# Editing a minibinder against a Shimia isomerase

The target is N-(5'-phosphoribosyl)anthranilate isomerase from Shimia, possibly just one domain of it: MQPTLAHTTTGQTWLDQVFKTLTTGETCAVKRRVADVDRECGRAALELAVRKRGWHLIETDRDFIILCDTSPFRVIC

The starting binder has 69 residues: SVYTMHEAGMRIRIYAPDVRDLRAFFQRIRRRIRRELARQGGRDPEERDLLRDLRIILQAVERYLREHA

A model of the two together, with the target as the first chain:
Amino acid sequence: MQPTLAHTTTGQTWLDQVFKTLTTGETCAVKRRVADVDRECGRAALELAVRKRGWHLIETDRDFIILCDTSPFRVIC
Amino acid sequence: SVYTMHEAGMRIRIYAPDVRDLRAFFQRIRRRIRRELARQGGRDPEERDLLRDLRIILQAVERYLREHA
């Protein structure tokens, strides 16, 4: 899934894609690997982006989980 | 602030401004996650893993709030 080809994203574009799934989805949570976050945008950028939206950030041993206050409106996850 | 807890062998760090915000969010999400866990129908492996993690996190937050209320 991490192709070495034309699927490169910048750190900000990567973050935008992560948060887009949350803003359009019924789910209130998404999980991303710590290694992917560190590589693609860094923890500071993620924390700032989550804080700006008034959402919450959880870190487990290997993953970040982003929780939002979005309505329980069903869309996509 | 970073709130550290342990539950089910997993270390959990929650980034929240304060404990009131943590409590408010926990109460809102608890109902949502319980509904999702009760929902029948197919789930892909990633969704199942996330819901399992969230259940553990809810348990950890509930215990933390009970102990630090």
């Amino acid at each position: 899934m991490q192709p070495t080809l034309a699927h490169t994203t910048t750190g900000q574009t990567w973050l935008d894609q992560v948060f887009k799934t949350l803003t359009t989805g019924e789910t209130c949570a998404v999980k991303r690997r710590v290694a992917d976050v560190d590589r693609e945008c860094g923890r500071a950028a993620l924390e700032l982006a989550v804080r700006k939206r008034g959402w919450h950030l959880i870190e487990t041993d290997r993953d970040f989980i982003i929780l939002c206050d979005t309505s329980p409106f069903r869309v996509i996850c | 602030s970073v709130y550290t807890m342990h539950e089910a062998g997993m270390r959990i760090r929650i980034y929240a401004p304060d404990v009131r915000d943590l409590r408010a969010f926990f109460q809102r999400i608890r109902r949502r996650i319980r509904r999702e866990l009760a929902r029948q129908g197919g789930r892909d492996p990633e969704e199942r893993d996330l819901l399992r993690d969230l259940r553990i996190i809810l348990q950890a937050v509930e215990r933390y709030l009970r102990e630090h209320a």

The site centres on the target's strands, where A29, I58, I65 and L67 offer a nonpolar surface bordered by K31, H56, E59 and a loop carrying D69 and T70. The binder pairs its second strand with target L57 and E59 and lays two helices alongside. From here on, residues belong to the binder unless marked as the target's.

All structures and binding effects are computed, and none has been tested experimentally. Each round edits the current lead, the best design so far, and is judged against it.

## The helices and the neighbouring strand

Round 1. Do R32N and E36V, in the first helix, enhance affinity, reduce it or leave it alone?

Prediction: Neutral. R32 rests against target C28, whereas the shorter asparagine only grazes it. V36 finds target T27, and the binder shifts, with R39 forming a salt bridge to target E26. Gains and losses may cancel, and the starting design remains the current lead.

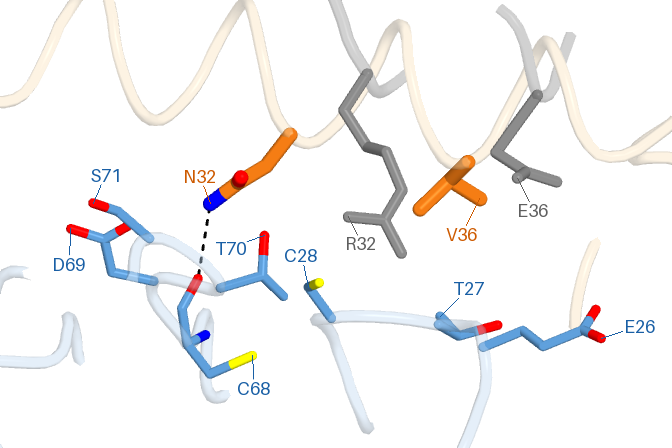
R32N and E36V near target E26, T27 and C28, with old side chains in gray, new ones in orange and target residues in blue. In every panel, a dashed line is a polar contact in that particular model; the description keeps to bonds found in a majority of the models.

Round 2. Are L54V and I57L, in the second helix, likely to make the binder stickier?

Prediction: No, likely far less sticky. L54 normally meets target L67, and I57 meets target I58. The variant cannot be placed reliably, so its contacts are unknown. Side-chain shape may matter on this nonpolar patch, but either edit could be responsible.

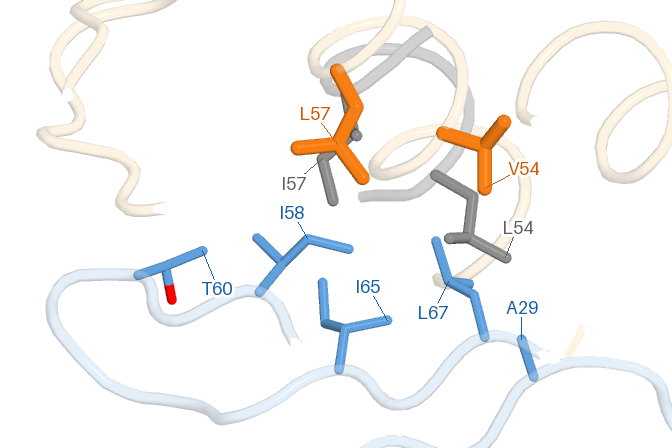
L54V and I57L beside target I58, I65 and L67.

Round 3. Is the interaction likely to be reinforced by L50M?

Prediction: No, likely left as is. Methionine keeps this second-helix position against target A29, K31 and I65 and adds target V30. Either nonpolar side chain seems adequate, and leucine stays.

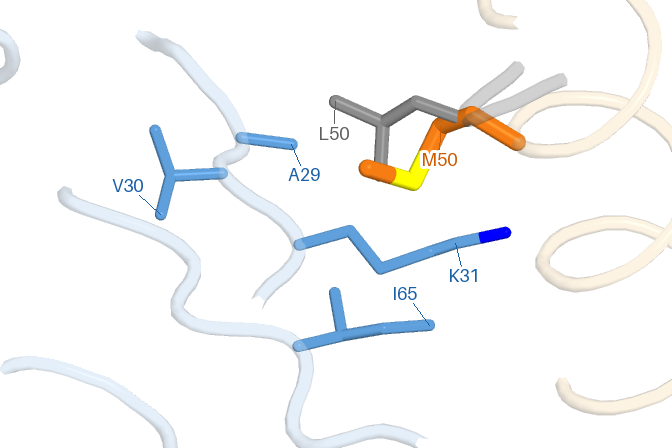
L50M among target A29, V30, K31 and I65.

Round 4. Does the strand edit I12K favour or disfavour binding?

Prediction: It strongly disfavours binding. Isoleucine only brushes target I58 and E59, while lysine lies against target T60. The binder shifts, gaining some contacts but separating M10 from target T60 and F25 from target H56 and L67. I12 may help hold the binder's shape, a job poorly suited to a charged side chain.

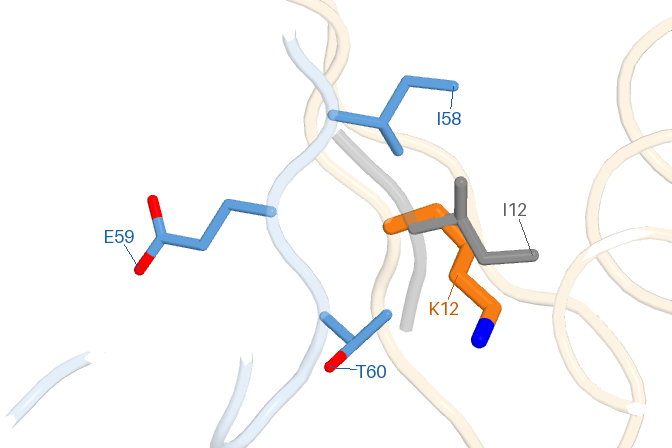
I12K beside target I58, E59 and T60.

Round 5. Is R32Y affinity-enhancing, affinity-reducing or neutral?

Prediction: Neutral. The ring retains target C28 and also reaches target A29 and L67, with the binder repositioned. Broader packing here is apparently not enough, so the current lead is unchanged.

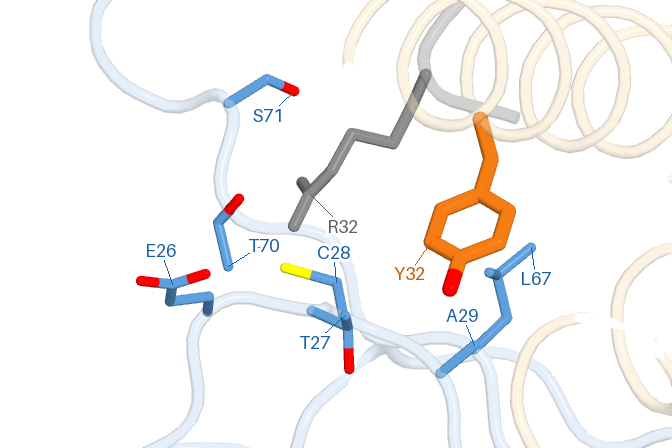
R32Y near target C28, A29 and L67.

Round 6. Are R28E in the first helix and D53V in the second likely to make the binder stickier?

Prediction: Yes, likely stickier. R28 gives up a salt bridge to target D69, and glutamate only skims target H56. D53 had a salt bridge to target K31 but sat near the like-charged target D63; valine instead lies against target I65. The binder resettles, bringing I29 and R32 onto target H56 and Y15 onto target F64. This new fit may outweigh the lost bridges, though neither edit can be credited alone. Both enter the current lead.

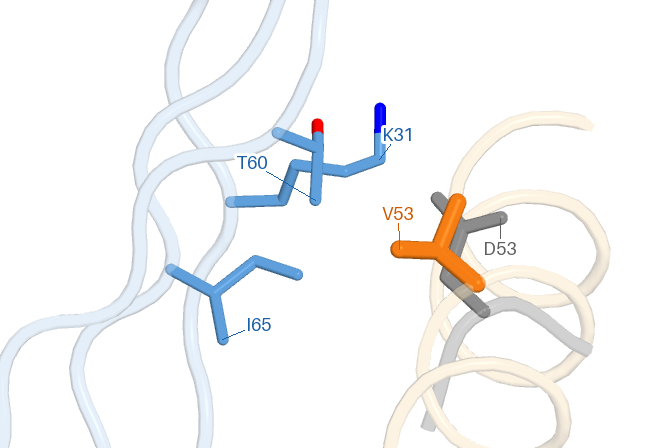
D53V beside target K31, T60 and I65.

## Polar contacts along the strand and helices

Round 7. Is the interaction likely to be reinforced by Y15M and E36Q?

Prediction: No, likely left as is. On the strand, methionine loses tyrosine's contacts with target E47, E59 and F64 but keeps the backbone hydrogen bond to target L57, which may matter more. Q36 retains target A29 while letting go of target T27 and C28. Neither edit is kept.

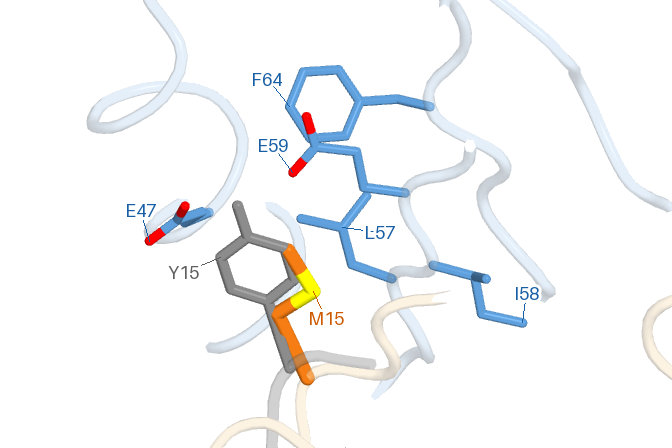
Y15M near target E47, L57, E59 and F64.

Round 8. Does R32N on its own favour or disfavour binding?

Prediction: It favours binding. Arginine lies against target H56 and D69 and bonds to the backbone of target C68. Asparagine hydrogen-bonds to target H56 and D69 and touches target L67. Its short amide can both donate and accept hydrogen bonds, which seems to suit the fit adopted in round 6. That could explain why round 1, in an earlier background and with E36V, shows no gain. R32N joins the current lead.

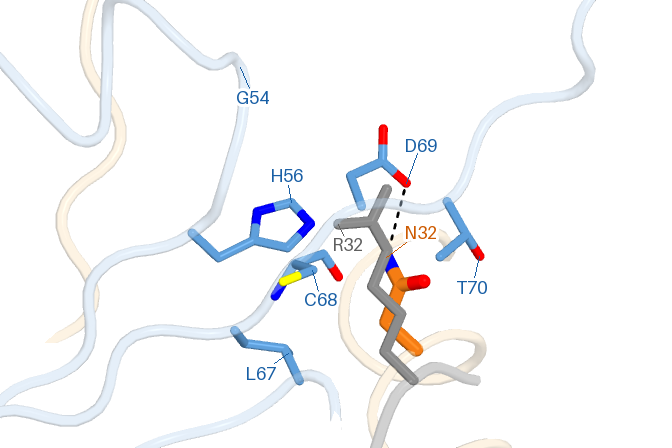
R32N among target H56, L67, C68 and D69.

Round 9. Do D18Y and D49E enhance affinity, reduce it or neither?

Prediction: Neutral. Loop residue D18 hardly reaches target R51, and tyrosine finds no steady partner. E49 still touches target K31 but lacks aspartate's salt bridge, suggesting that this bridge is dispensable. Both edits are dropped.

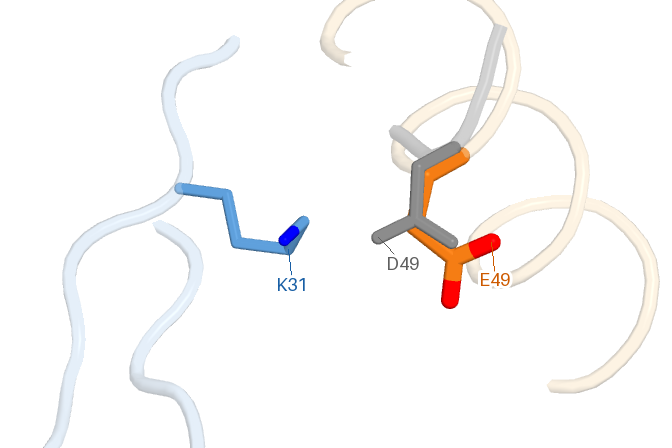
D49E beside target K31.

Round 10. Is E36V alone likely to make the binder stickier?

Prediction: No, likely unchanged. Valine keeps target A29 but loses target T27 and C28, including a hydrogen bond to the latter's backbone. As in round 7, those contacts seem optional. E36 stays.

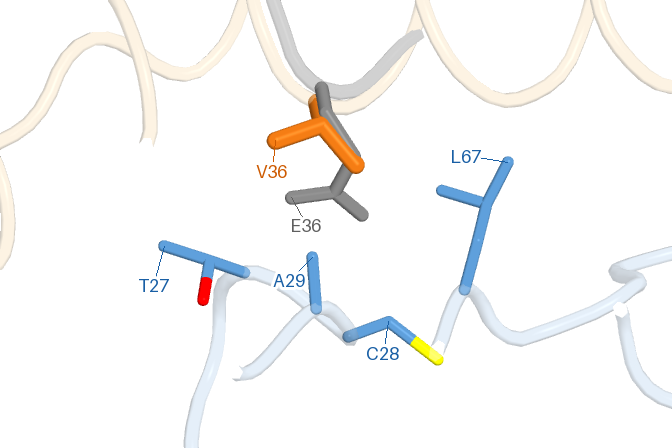
E36V near target T27, C28 and A29.

Round 11. Is the interaction likely to be reinforced by R13P, in the paired strand?

Prediction: No, likely severely undermined. Arginine forms a salt bridge with target E59, despite the nearby positive charge of target R43. Proline keeps a backbone hydrogen bond to target E59 but loses the bridge, the binder shifts, and N32 loses its bond to target D69. Both the missing charge and proline's constrained backbone may contribute.

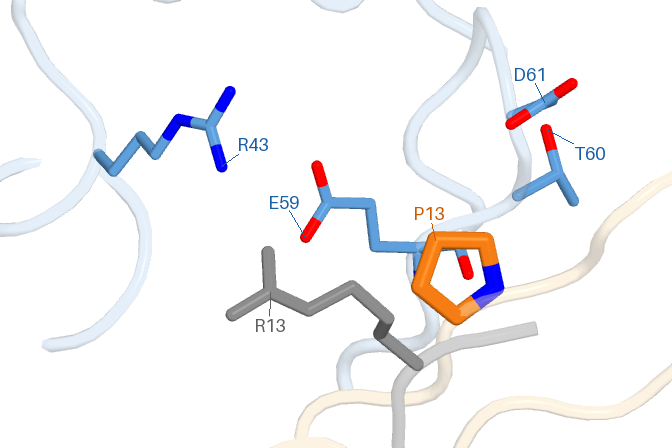
R13P beside target R43, E59 and T60.

Round 12. Do R13Y and the first-helix edit I29W favour or disfavour binding?

Prediction: They strongly disfavour binding. Tyrosine also preserves the backbone bond to target E59 without the salt bridge. Where I29 simply touches target H56, tryptophan adds a hydrogen bond and reaches target I58, which I14 no longer contacts. The lost bridge echoes round 11, but crowding by tryptophan could also be at fault.

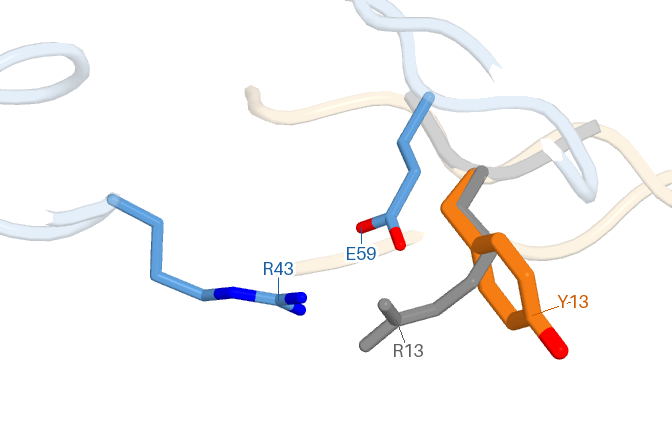
R13Y beside target R43 and E59.

## The rim of the interface

Round 13. Is L22E, in the first helix, affinity-enhancing, affinity-reducing or neutral?

Prediction: Neutral. Neither side chain makes steady contact with the target. A salt bridge appears between D18 and target R51 without evident benefit, and the round 8 design remains the current lead.

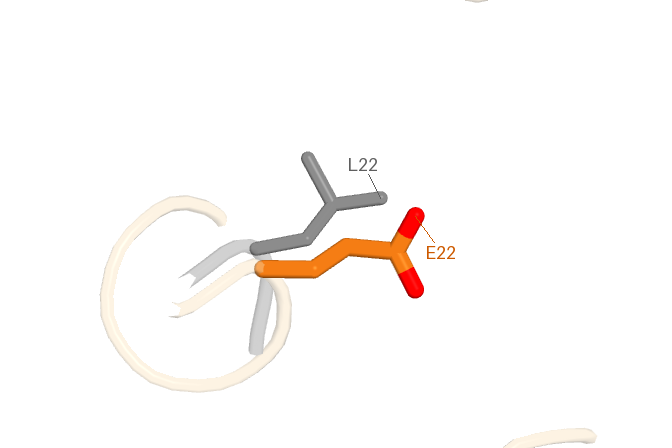
L22E, with no target residue close enough to draw.

Round 14. Is R35E likely to make the binder stickier?

Prediction: No, likely unchanged. This first-helix arginine hydrogen-bonds to target T70 and the backbone of target C68. Glutamate keeps only the former bond, plausibly because a threonine hydroxyl can partner either charge. R35 stays.

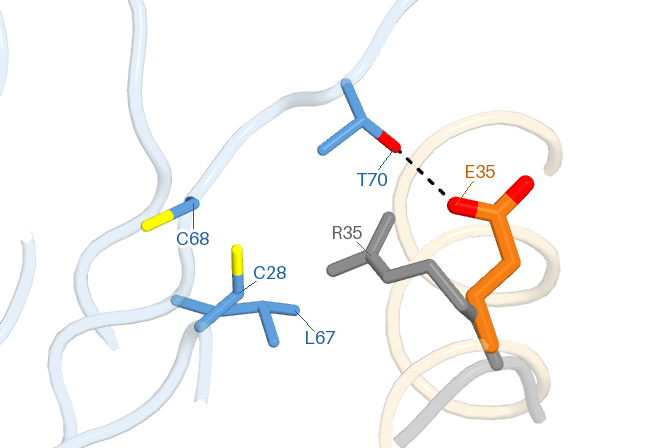
R35E near target C68 and T70.

Round 15. Is the interaction likely to be reinforced by the loop edit P17D?

Prediction: No, likely left as is. Proline leans on target R51. Aspartate makes a salt bridge there but also approaches the negative target E47, so attraction and repulsion may offset each other. P17 stays.

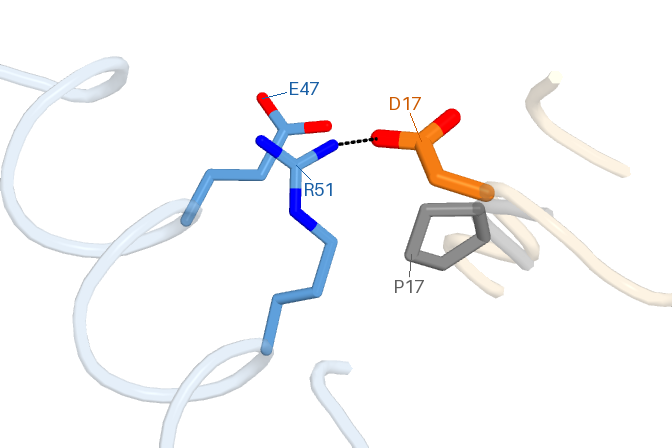
P17D near target E47 and R51.

## The face of the target's strands

Round 16. Do I14L and V53D favour or disfavour binding?

Prediction: They favour binding. On the strand, leucine meets target I58 just as isoleucine does. Restoring D53 trades contact with target I65 for the salt bridge to target K31, again near target D63. D49 loses its own bridge to that lysine, while D18 gains one to target R51. Opposite swaps at position 53 both belong to improving pairs, so the contacts do not settle which edit helps. Both enter the current lead.

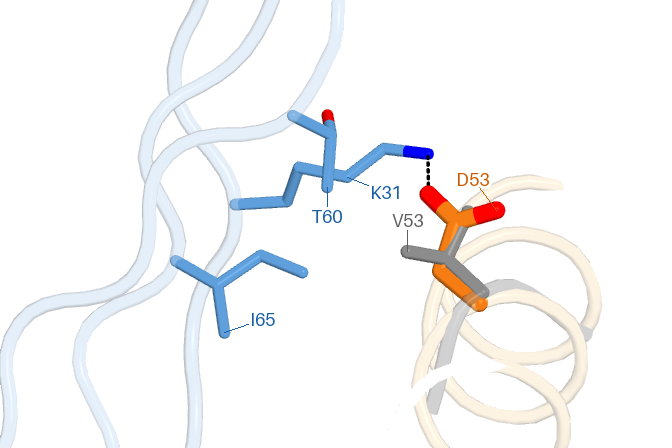
V53D beside target K31, T60 and I65.

Round 17. Does F25Q, in the first helix, enhance affinity, reduce it or neither?

Prediction: Neutral. Both side chains only graze target H56. Elsewhere, L14 leaves target I58 and the loop leaves target R51, while I33 gains target L67 and Y15 settles against target E59. These changes may balance, and the edit is not kept.

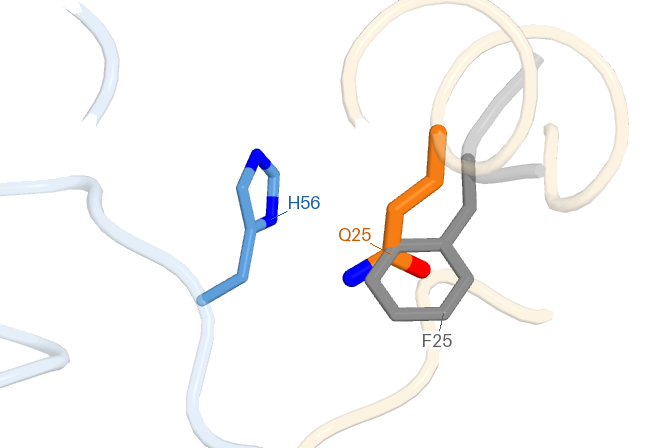
F25Q beside target H56.

## The whole interface

The best design comes from round 16. It differs from the start by I14L, R28E and R32N, has a confidently modelled interface and is predicted to bind far better.

Its sequence is: SVYTMHEAGMRIRLYAPDVRDLRAFFQEIRRNIRRELARQGGRDPEERDLLRDLRIILQAVERYLREHA

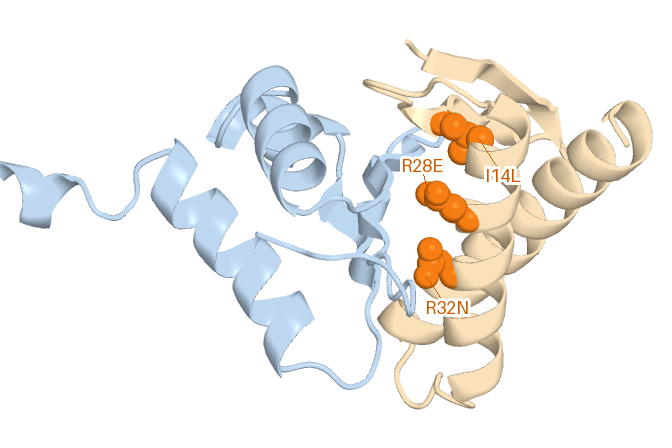
The final complex, with the target in pale blue, the binder in pale orange and side chains that differ from the start as orange spheres.

The predictions favour a strand whose positions 13 and 15 pair with the backbone of target E59 and L57, with arginine at 13 supplying a salt bridge. In the later designs, they favour a short amide at 32 that bonds to target H56 and D69, the only gain traced to a single edit. Nonpolar L14 and I57 cover target I58, and leucine or methionine at 50 covers target A29 and I65. L14, E28 and D53 belong to the best combination, though their separate contributions are unresolved.

The same predictions argue against lysine at 12, proline at 13, R13Y with I29W, and L54V with I57L. Positions 17, 18, 22, 25, 35, 36 and 49 tolerate the substitutions tried, so they look like the safer places to vary.